User: Here are the target, an AB hydrolase-1 domain-containing protein from the Terrabacteria group, and a nanobody designed against it.

Target: MRTVISKDGTPIAFDQSGQGPALILVAGALCSRLSWSGPELAKLLAPYFTVYNYDRRGRGDSGDTRPYAVMREIEDIEVLIDEAGGSAYLYGHSSGLLLLLKQP

Starting nanobody: QVQLQESGGGLVQAGGSLRLSCAASGSGVRIYITGWYRQAPGKEREQVAGISSDGGTSYADSVKGRFTISRDNDTVYLQMNSLKPEDTAVYYCAALALSLDGPLLLRRYWGQGTQVTVSS

Folding the sequences together gives this model.
């Protein structure tokens, strides 16, 4: 487990495994990085991707900074892609991906 | 793809002001955060300021109270007041954007940079 600090000072916990292009797993509602199929998916994808499986803010081993906002969570992912070298593919539960696709 | 065009750099005396501009454009992408980074010779590139698509702003401690980031449509501005010699650097516009054509790819895109030189 490693930790990065988001723009607002919130610590974001993640696991990193595999080699290849970066891929970030985005958990769904009420899930930590360990409480859904993320670890199994990371294991399956590790031969092909460098997989980042993180705890969204307020979950698992990540910090919790209020008020919540979609942009605060996008900033969390921003610091993960910096850790990953500037870009990452995204994959995850449909409710997790709504974070990124929600209209302003 | 995202294209970023910076302008407004130059030479200015300490205590002076400059306004940097970044025109951002792209097709098939969603831009979340546009901002400015800077890199002085022999130093790592550091974040200076950012503005999110919902209007939220962030600033490095070294520029708070002196620099102001703003946006008008597709153009992001950095108003730099009370400039100091230590602000001398190449300033890069940067955008965090999600590609929507094919697999979802989130990437920070960079402009070419504009030199800011602050003389004493």

Where do they meet?

Reply: Numbering each chain sequentially, the binder's CDR3 runs along the target's S87–L90 strand, making backbone hydrogen bonds, and binder R108 forms salt bridges with E78 and D82 on a target helix. CDR1 and CDR2 cover target M71, and CDR1 also reaches I74 and the backbone of L100–K102. All structures and binding outcomes here are computed, and none has been measured.

User: What does R30→Q do in CDR1?

Reply: Predicted binding is essentially unchanged, so the starting design remains the current lead. Arginine hydrogen-bonds to the backbone of target L100, L101 and K102, whereas the shorter glutamine only grazes that region. Binder Y32 and S53 pick up contacts with target Q103, which may compensate.

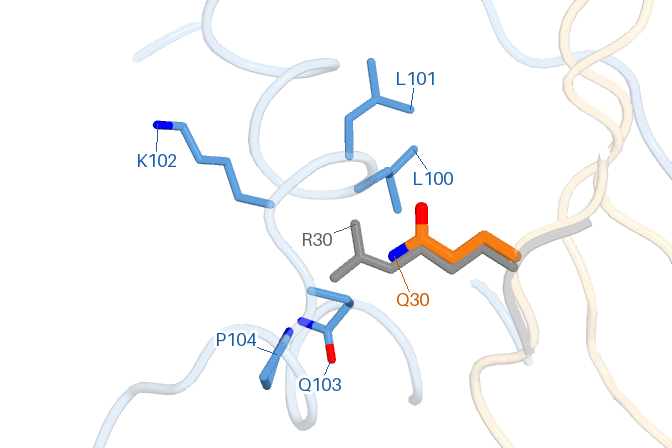
R30→Q near target L100–P104, with the old side chain gray, the new one orange and target residues blue. Throughout, dashed lines are the polar contacts of just the one model drawn; only those that persist from model to model count as bonds in the text.

User: And R108→H in CDR3?

Reply: This candidate is a much poorer predicted binder, with no reliable placement on the target. Histidine is shorter than arginine and mostly uncharged, so it probably cannot replace the salt bridges to target E78 and D82.

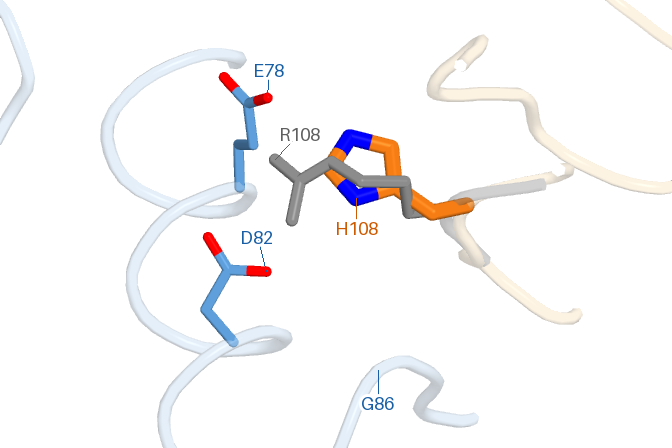
R108→H laid onto the earlier design's pose, beside target E78, D82 and G86.

User: What about D54→T + R107→A + R108→I?

Reply: The calculation strongly disfavors it and finds no convincing pose. In the current lead, these positions contact target M71, S87 and the E78/D82 pair, respectively. Isoleucine cannot form salt bridges, making R108→I a plausible cause, though the other mutations may contribute.

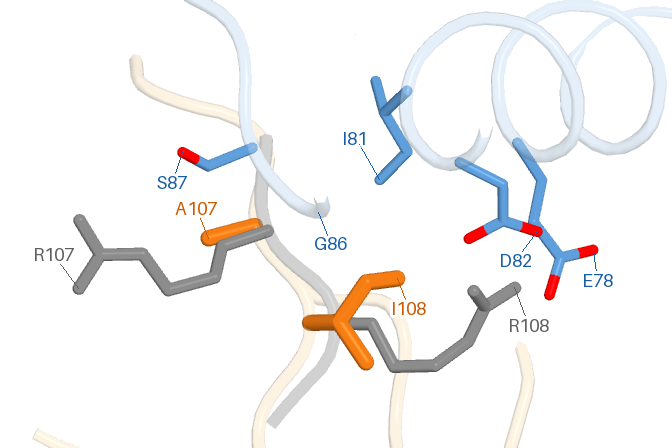
R108→I and R107→A laid onto the earlier design's pose, near target E78, D82 and S87.

User: How does I33→K + L105→M + L106→I fare?

Reply: It is predicted to improve binding greatly and becomes the current lead. In CDR1, position 33 trades contact with target M71 for a salt bridge to E78, despite sitting near the like-charged target K7. In CDR3, M105 keeps contact with target Y89 but loses A88, while I106 retains leucine's contacts with I77, I81 and L90 and its backbone bond to A88. The salt bridge is an appealing explanation, but this candidate cannot separate the mutations.

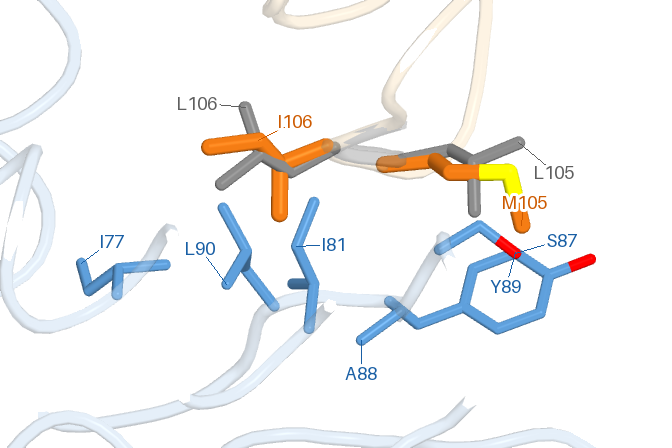
L106→I and L105→M beside target I77, I81 and S87–L90.

User: From there, what does Y32→L + K33→Y + M105→L do?

Reply: Predicted binding is much weaker. L32 loses tyrosine's hydrogen bond to the target L100 backbone and only brushes I74. Y33 lies against target M71, I74 and E78 but forms no salt bridge, while L105 regains A88. The binder also loses its D54 contact with target M71 and its I106 contact with I77. New contacts, including a hydrogen bond from binder Y37 to target E78, apparently do not make up for this.

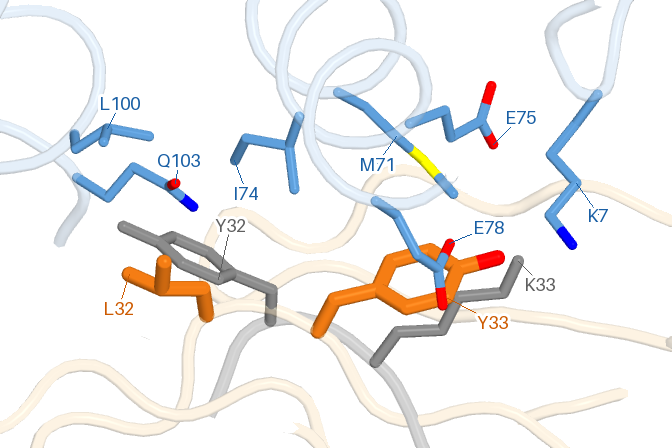
K33→Y and Y32→L among target M71, I74, E78 and L100.

User: What about K33→M alone?

Reply: It is a poorer predicted binder. Methionine is long and flexible like lysine, and rests against target M71, I74, E75 and E78, but the salt bridge to E78 is gone. This suggests that charge is worth more here than extra nonpolar contact, even with target K7 nearby.

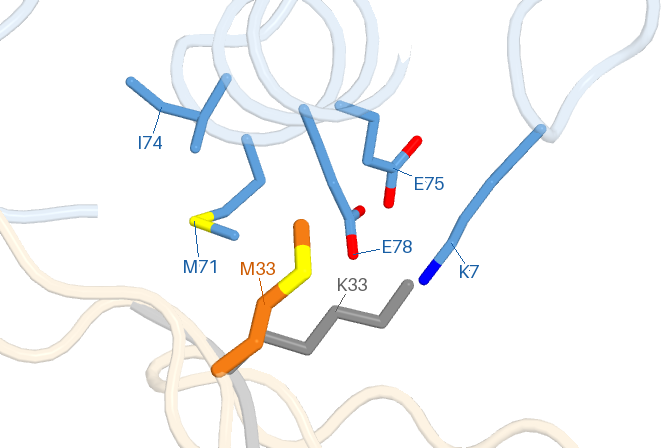
K33→M near target K7, M71, I74, E75 and E78.

User: And Y32→M alone?

Reply: That is predicted to destabilize the complex. Methionine still meets target I74 and also touches L100 and Q103, but has no hydroxyl to hydrogen-bond with the L100 backbone. Binder D54 loses target M71 and binder I106 loses target I77, so tyrosine may help seat the whole nanobody.

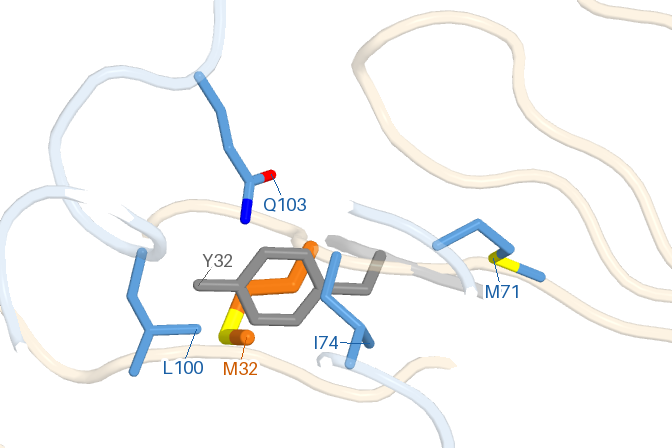
Y32→M beside target M71, I74, L100 and Q103.

User: What happens with Y32→P + P103→R + R107→Y?

Reply: The combination is predicted to impair binding severely. P32 touches target L100 but loses the hydrogen bond and the I74 contact. In CDR3, R103 only skims target Y89, where proline sat snugly, and Y107 keeps contact with S87. Losing Y32 is unfavorable by itself, but its share of this decline is unclear.

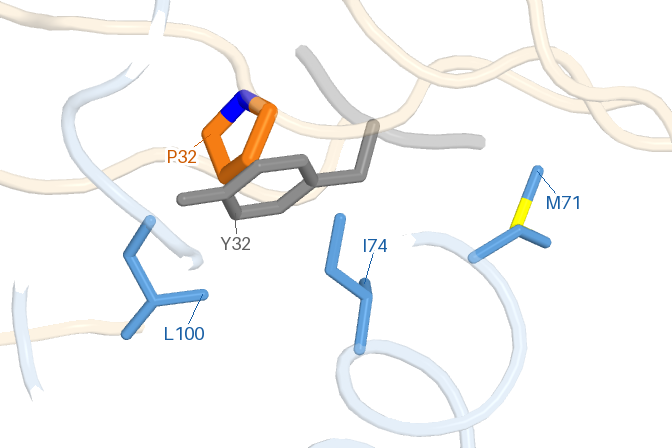
Y32→P near target M71, I74 and L100.

User: What does P103→I do by itself?

Reply: Predicted binding is weaker. Both side chains contact target Y89, so the contacts do not explain the difference. Proline's rigid ring may shape CDR3 for the neighboring backbone bond between binder L104 and target L90.

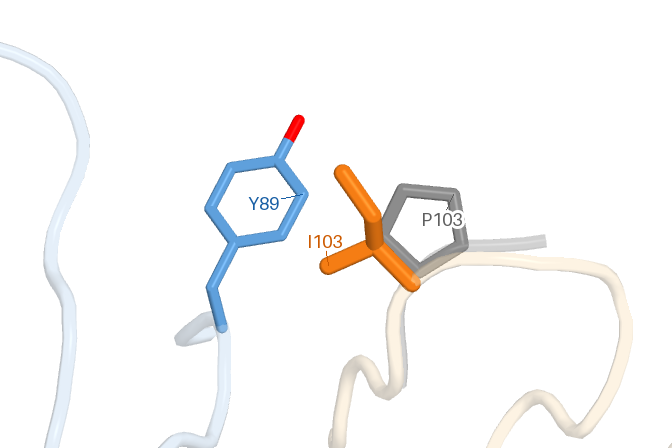
P103→I beside target Y89.

User: How about L96→K in CDR3?

Reply: It is strongly disfavored by the calculation, and no dependable pose emerges. Leucine lies against target E78 and I81. Lysine might seem to suit the glutamate, but binder K33 and R108 already pair with it. Another positive charge may crowd them while sacrificing leucine's nonpolar fit against I81.

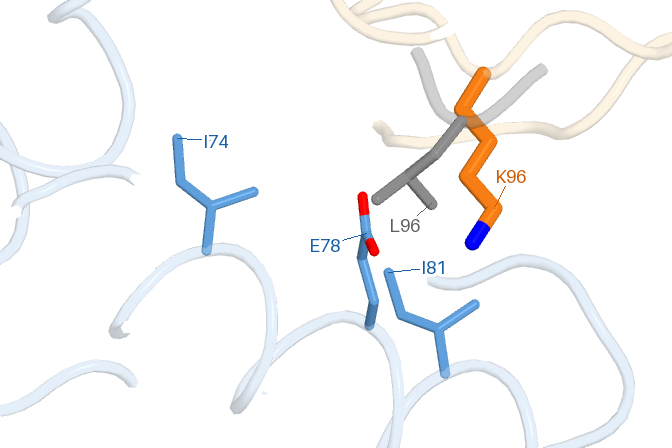
L96→K near target I74, E78 and I81.

User: And R108→Q?

Reply: This is a poorer predicted binder. Glutamine preserves the backbone hydrogen bond to target G86 but loses the salt bridges to E78 and D82. The complex retains a defined pose, unlike with histidine, yet a neutral polar side chain seems an inadequate substitute for arginine's charge.

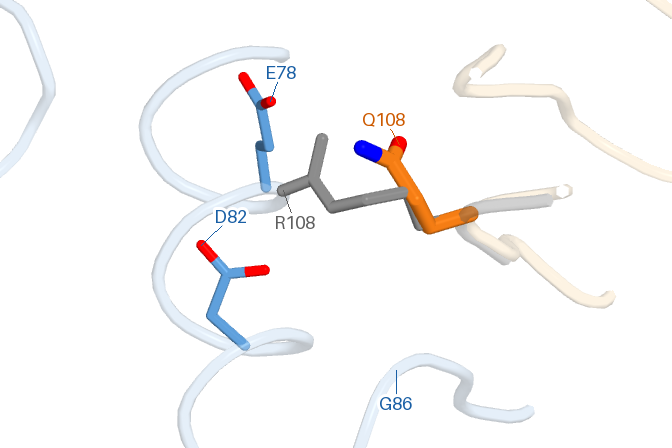
R108→Q beside target E78, D82 and G86.

User: What does S58→R do in CDR2?

Reply: It is predicted to stabilize the complex, and this candidate becomes the current lead. Serine has no consistent target contact, whereas arginine reaches target K7 and forms a salt bridge with E75. Binder K33 also gains a bridge to E75. Engaging this additional acid presumably outweighs any repulsion from nearby target R72.

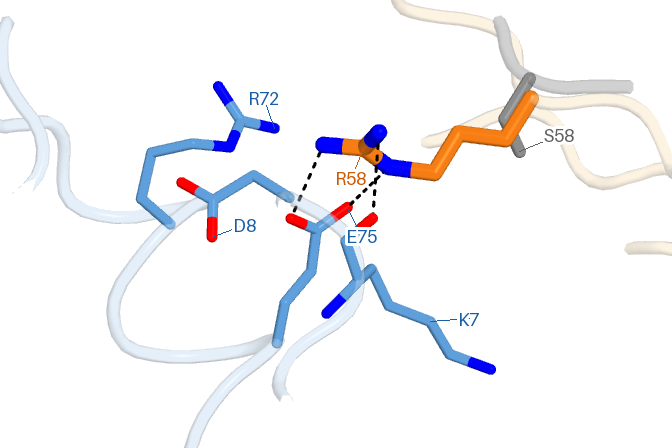
S58→R among target K7, D8, R72 and E75.

User: What about S52→G + I106→V + R108→Y?

Reply: Predicted binding is far weaker. G52 in CDR2 nearly loses target M71, and the shorter V106 no longer reaches I77. Y108 hydrogen-bonds to target E78 and D82, but without arginine's charge. Binder R30 also loses its bond to target L100, and binder K33 its bridge to E75. Any of the mutations could contribute.

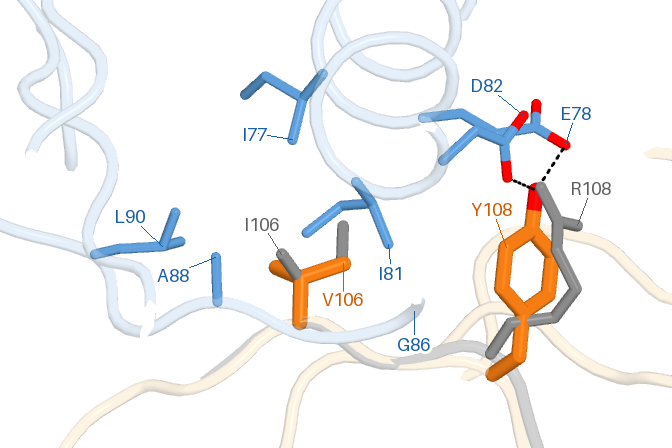
R108→Y and I106→V near target I77, E78, I81, D82 and L90.

User: And R107→Y alone?

Reply: The calculation disfavors it. Tyrosine contacts target S87 just as arginine does. Farther away, binder K33 loses its salt bridge to target E75, but the local contacts offer no clear explanation.

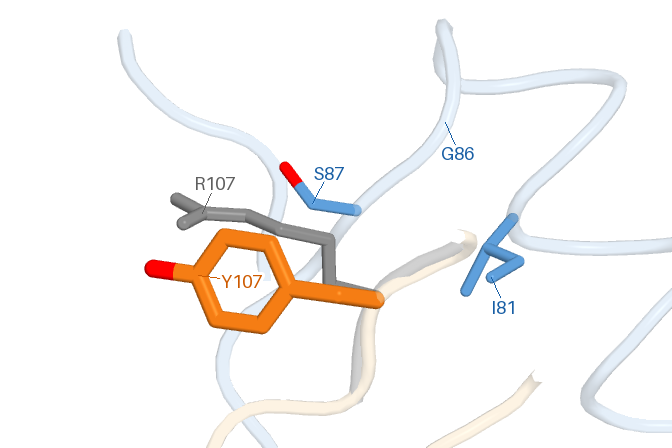
R107→Y beside target I81, G86 and S87.

User: How does D54→S + L96→A + R107→L fare?

Reply: It is a much poorer predicted binder, and its position on the target is unresolved. The original residues contact target M71, E78/I81 and S87, respectively. Alanine would remove most of L96's nonpolar surface, which fits the idea that leucine's fit matters, although the mutation is not isolated here.

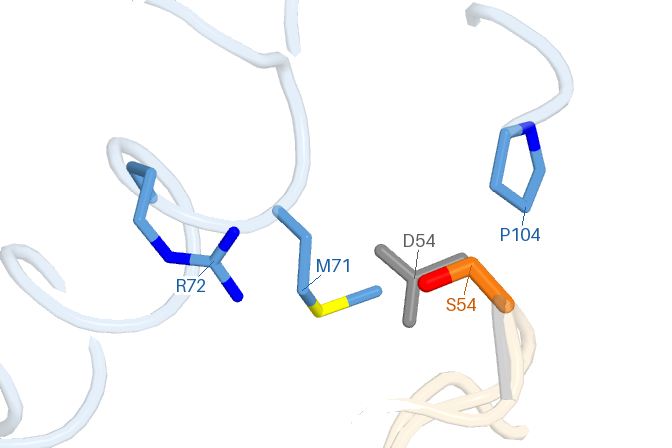
D54→S laid onto the earlier design's pose, near target M71, R72 and P104.

User: What does S53→F do in CDR2?

Reply: This is a better predicted binder and takes over as the current lead. Serine scarcely reaches target M71 and P104, while phenylalanine's ring settles against both. Covering these nonpolar side chains likely accounts for the gain, which comes even though binder K33 loses its bridge to target E75 and binder L96 loses contact with I81.

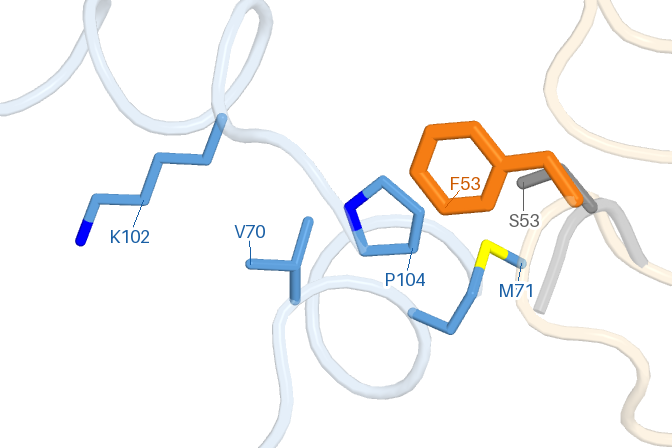
S53→F near target V70, M71, K102 and P104.

User: What about K33→Y + D54→V + L98→Y?

Reply: It is predicted to destabilize the complex substantially. Y33 again touches target M71, I74 and E78 without the salt bridge. V54 leaves target M71 and P104 and merely brushes K102, while CDR3 position 98 makes only glancing contact with either side chain. Binder R30 also loses its bonds to target L101 and K102. The decline fits a preference for K33, but cannot be assigned to that alone.

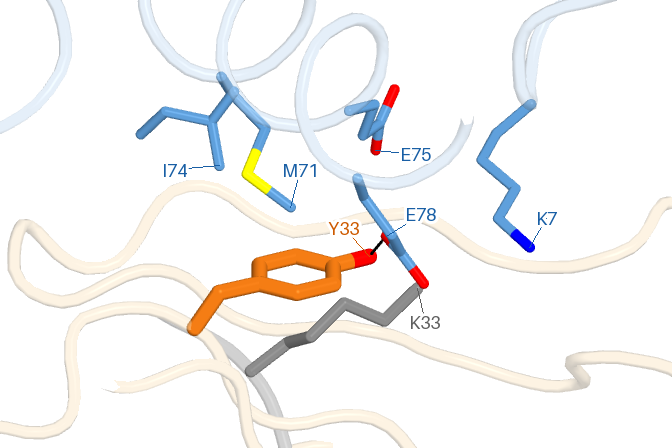
K33→Y among target K7, M71, I74, E75 and E78.

User: And Y32→L + K33→I + F53→S?

Reply: Predicted binding is much weaker. L32 keeps target I74 but loses the hydrogen bond to L100. I33 exchanges the E78 salt bridge for contact with target M71, I74 and E75. S53 hydrogen-bonds to target Q103 instead of covering M71 and P104. Each mutation removes a feature that single changes suggest is useful.

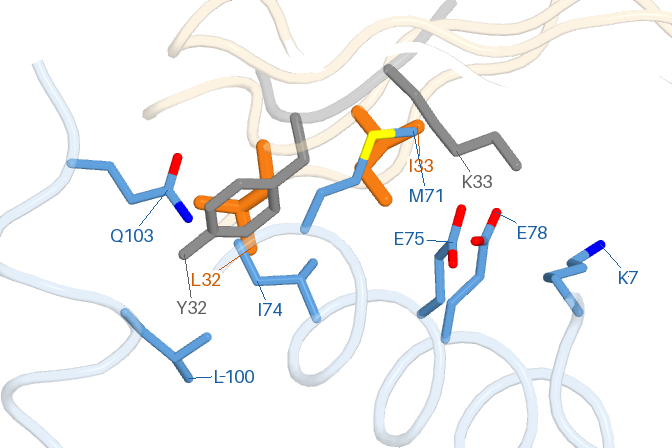
K33→I and Y32→L near target M71, I74, E75, E78 and L100.

User: What does R107→T do?

Reply: Predicted binding is about the same, so the current lead keeps arginine. Threonine maintains contact with target S87 and adds a hydrogen bond to it, while binder L96 regains target I81. Position 107 therefore seems not to require a positive charge.

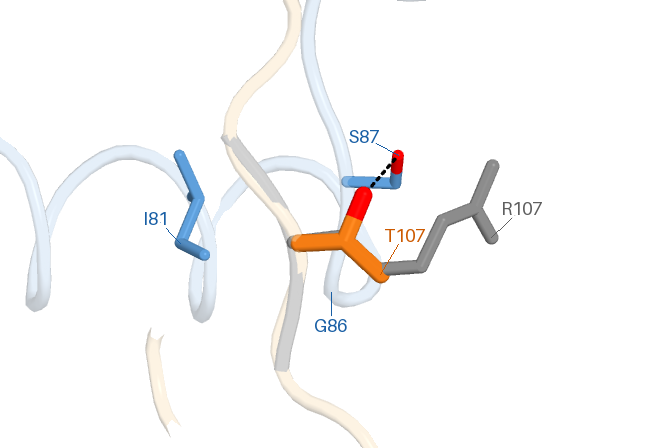
R107→T beside target I81, G86 and S87.

User: Which design comes out best overall?

Reply: The one carrying I33→K + S53→F + S58→R + L105→M + L106→I. It is a far better predicted binder than the start, and its interface is modelled with confidence.

Final nanobody: QVQLQESGGGLVQAGGSLRLSCAASGSGVRIYKTGWYRQAPGKEREQVAGISFDGGTRYADSVKGRFTISRDNDTVYLQMNSLKPEDTAVYYCAALALSLDGPLMIRRYWGQGTQVTVSS

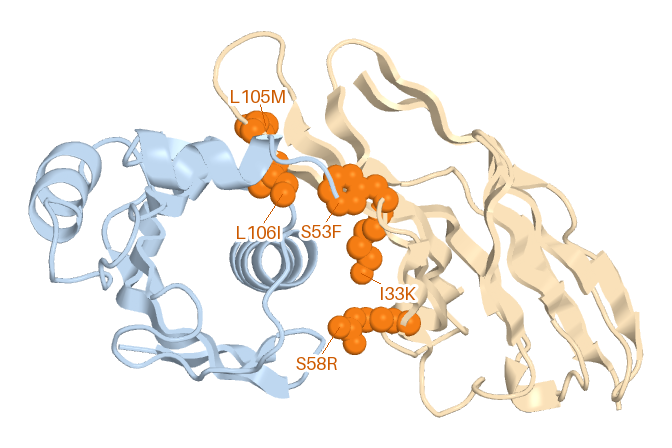
The whole final complex, with the target pale blue, the binder pale orange and side chains that differ from the start as orange spheres.

User: So what does this target want from a binder?

Reply: The predictions favor positive side chains facing the acidic helix: binder R108 for target E78 and D82, K33 for E78, and R58 for E75. They also favor binder Y32, which combines contact with target I74 and a hydrogen bond to the L100 backbone, and an aromatic F53 over target M71 and P104.

In CDR3, the favored design keeps backbone bonds to target G86, A88 and L90. Binder P103 and M105 sit against target Y89, and a branched nonpolar residue at 106 meets I77, I81 and L90. There is some latitude at binder positions 30 and 107, where glutamine and threonine, respectively, leave predicted binding about level.

The calculation argues against neutral replacements for binder K33 or R108, against giving up Y32 or P103, and against tyrosine at 107. Positive charge also needs the right location: beside the same target acids, binder position 96 is predicted to do far better with leucine than with lysine.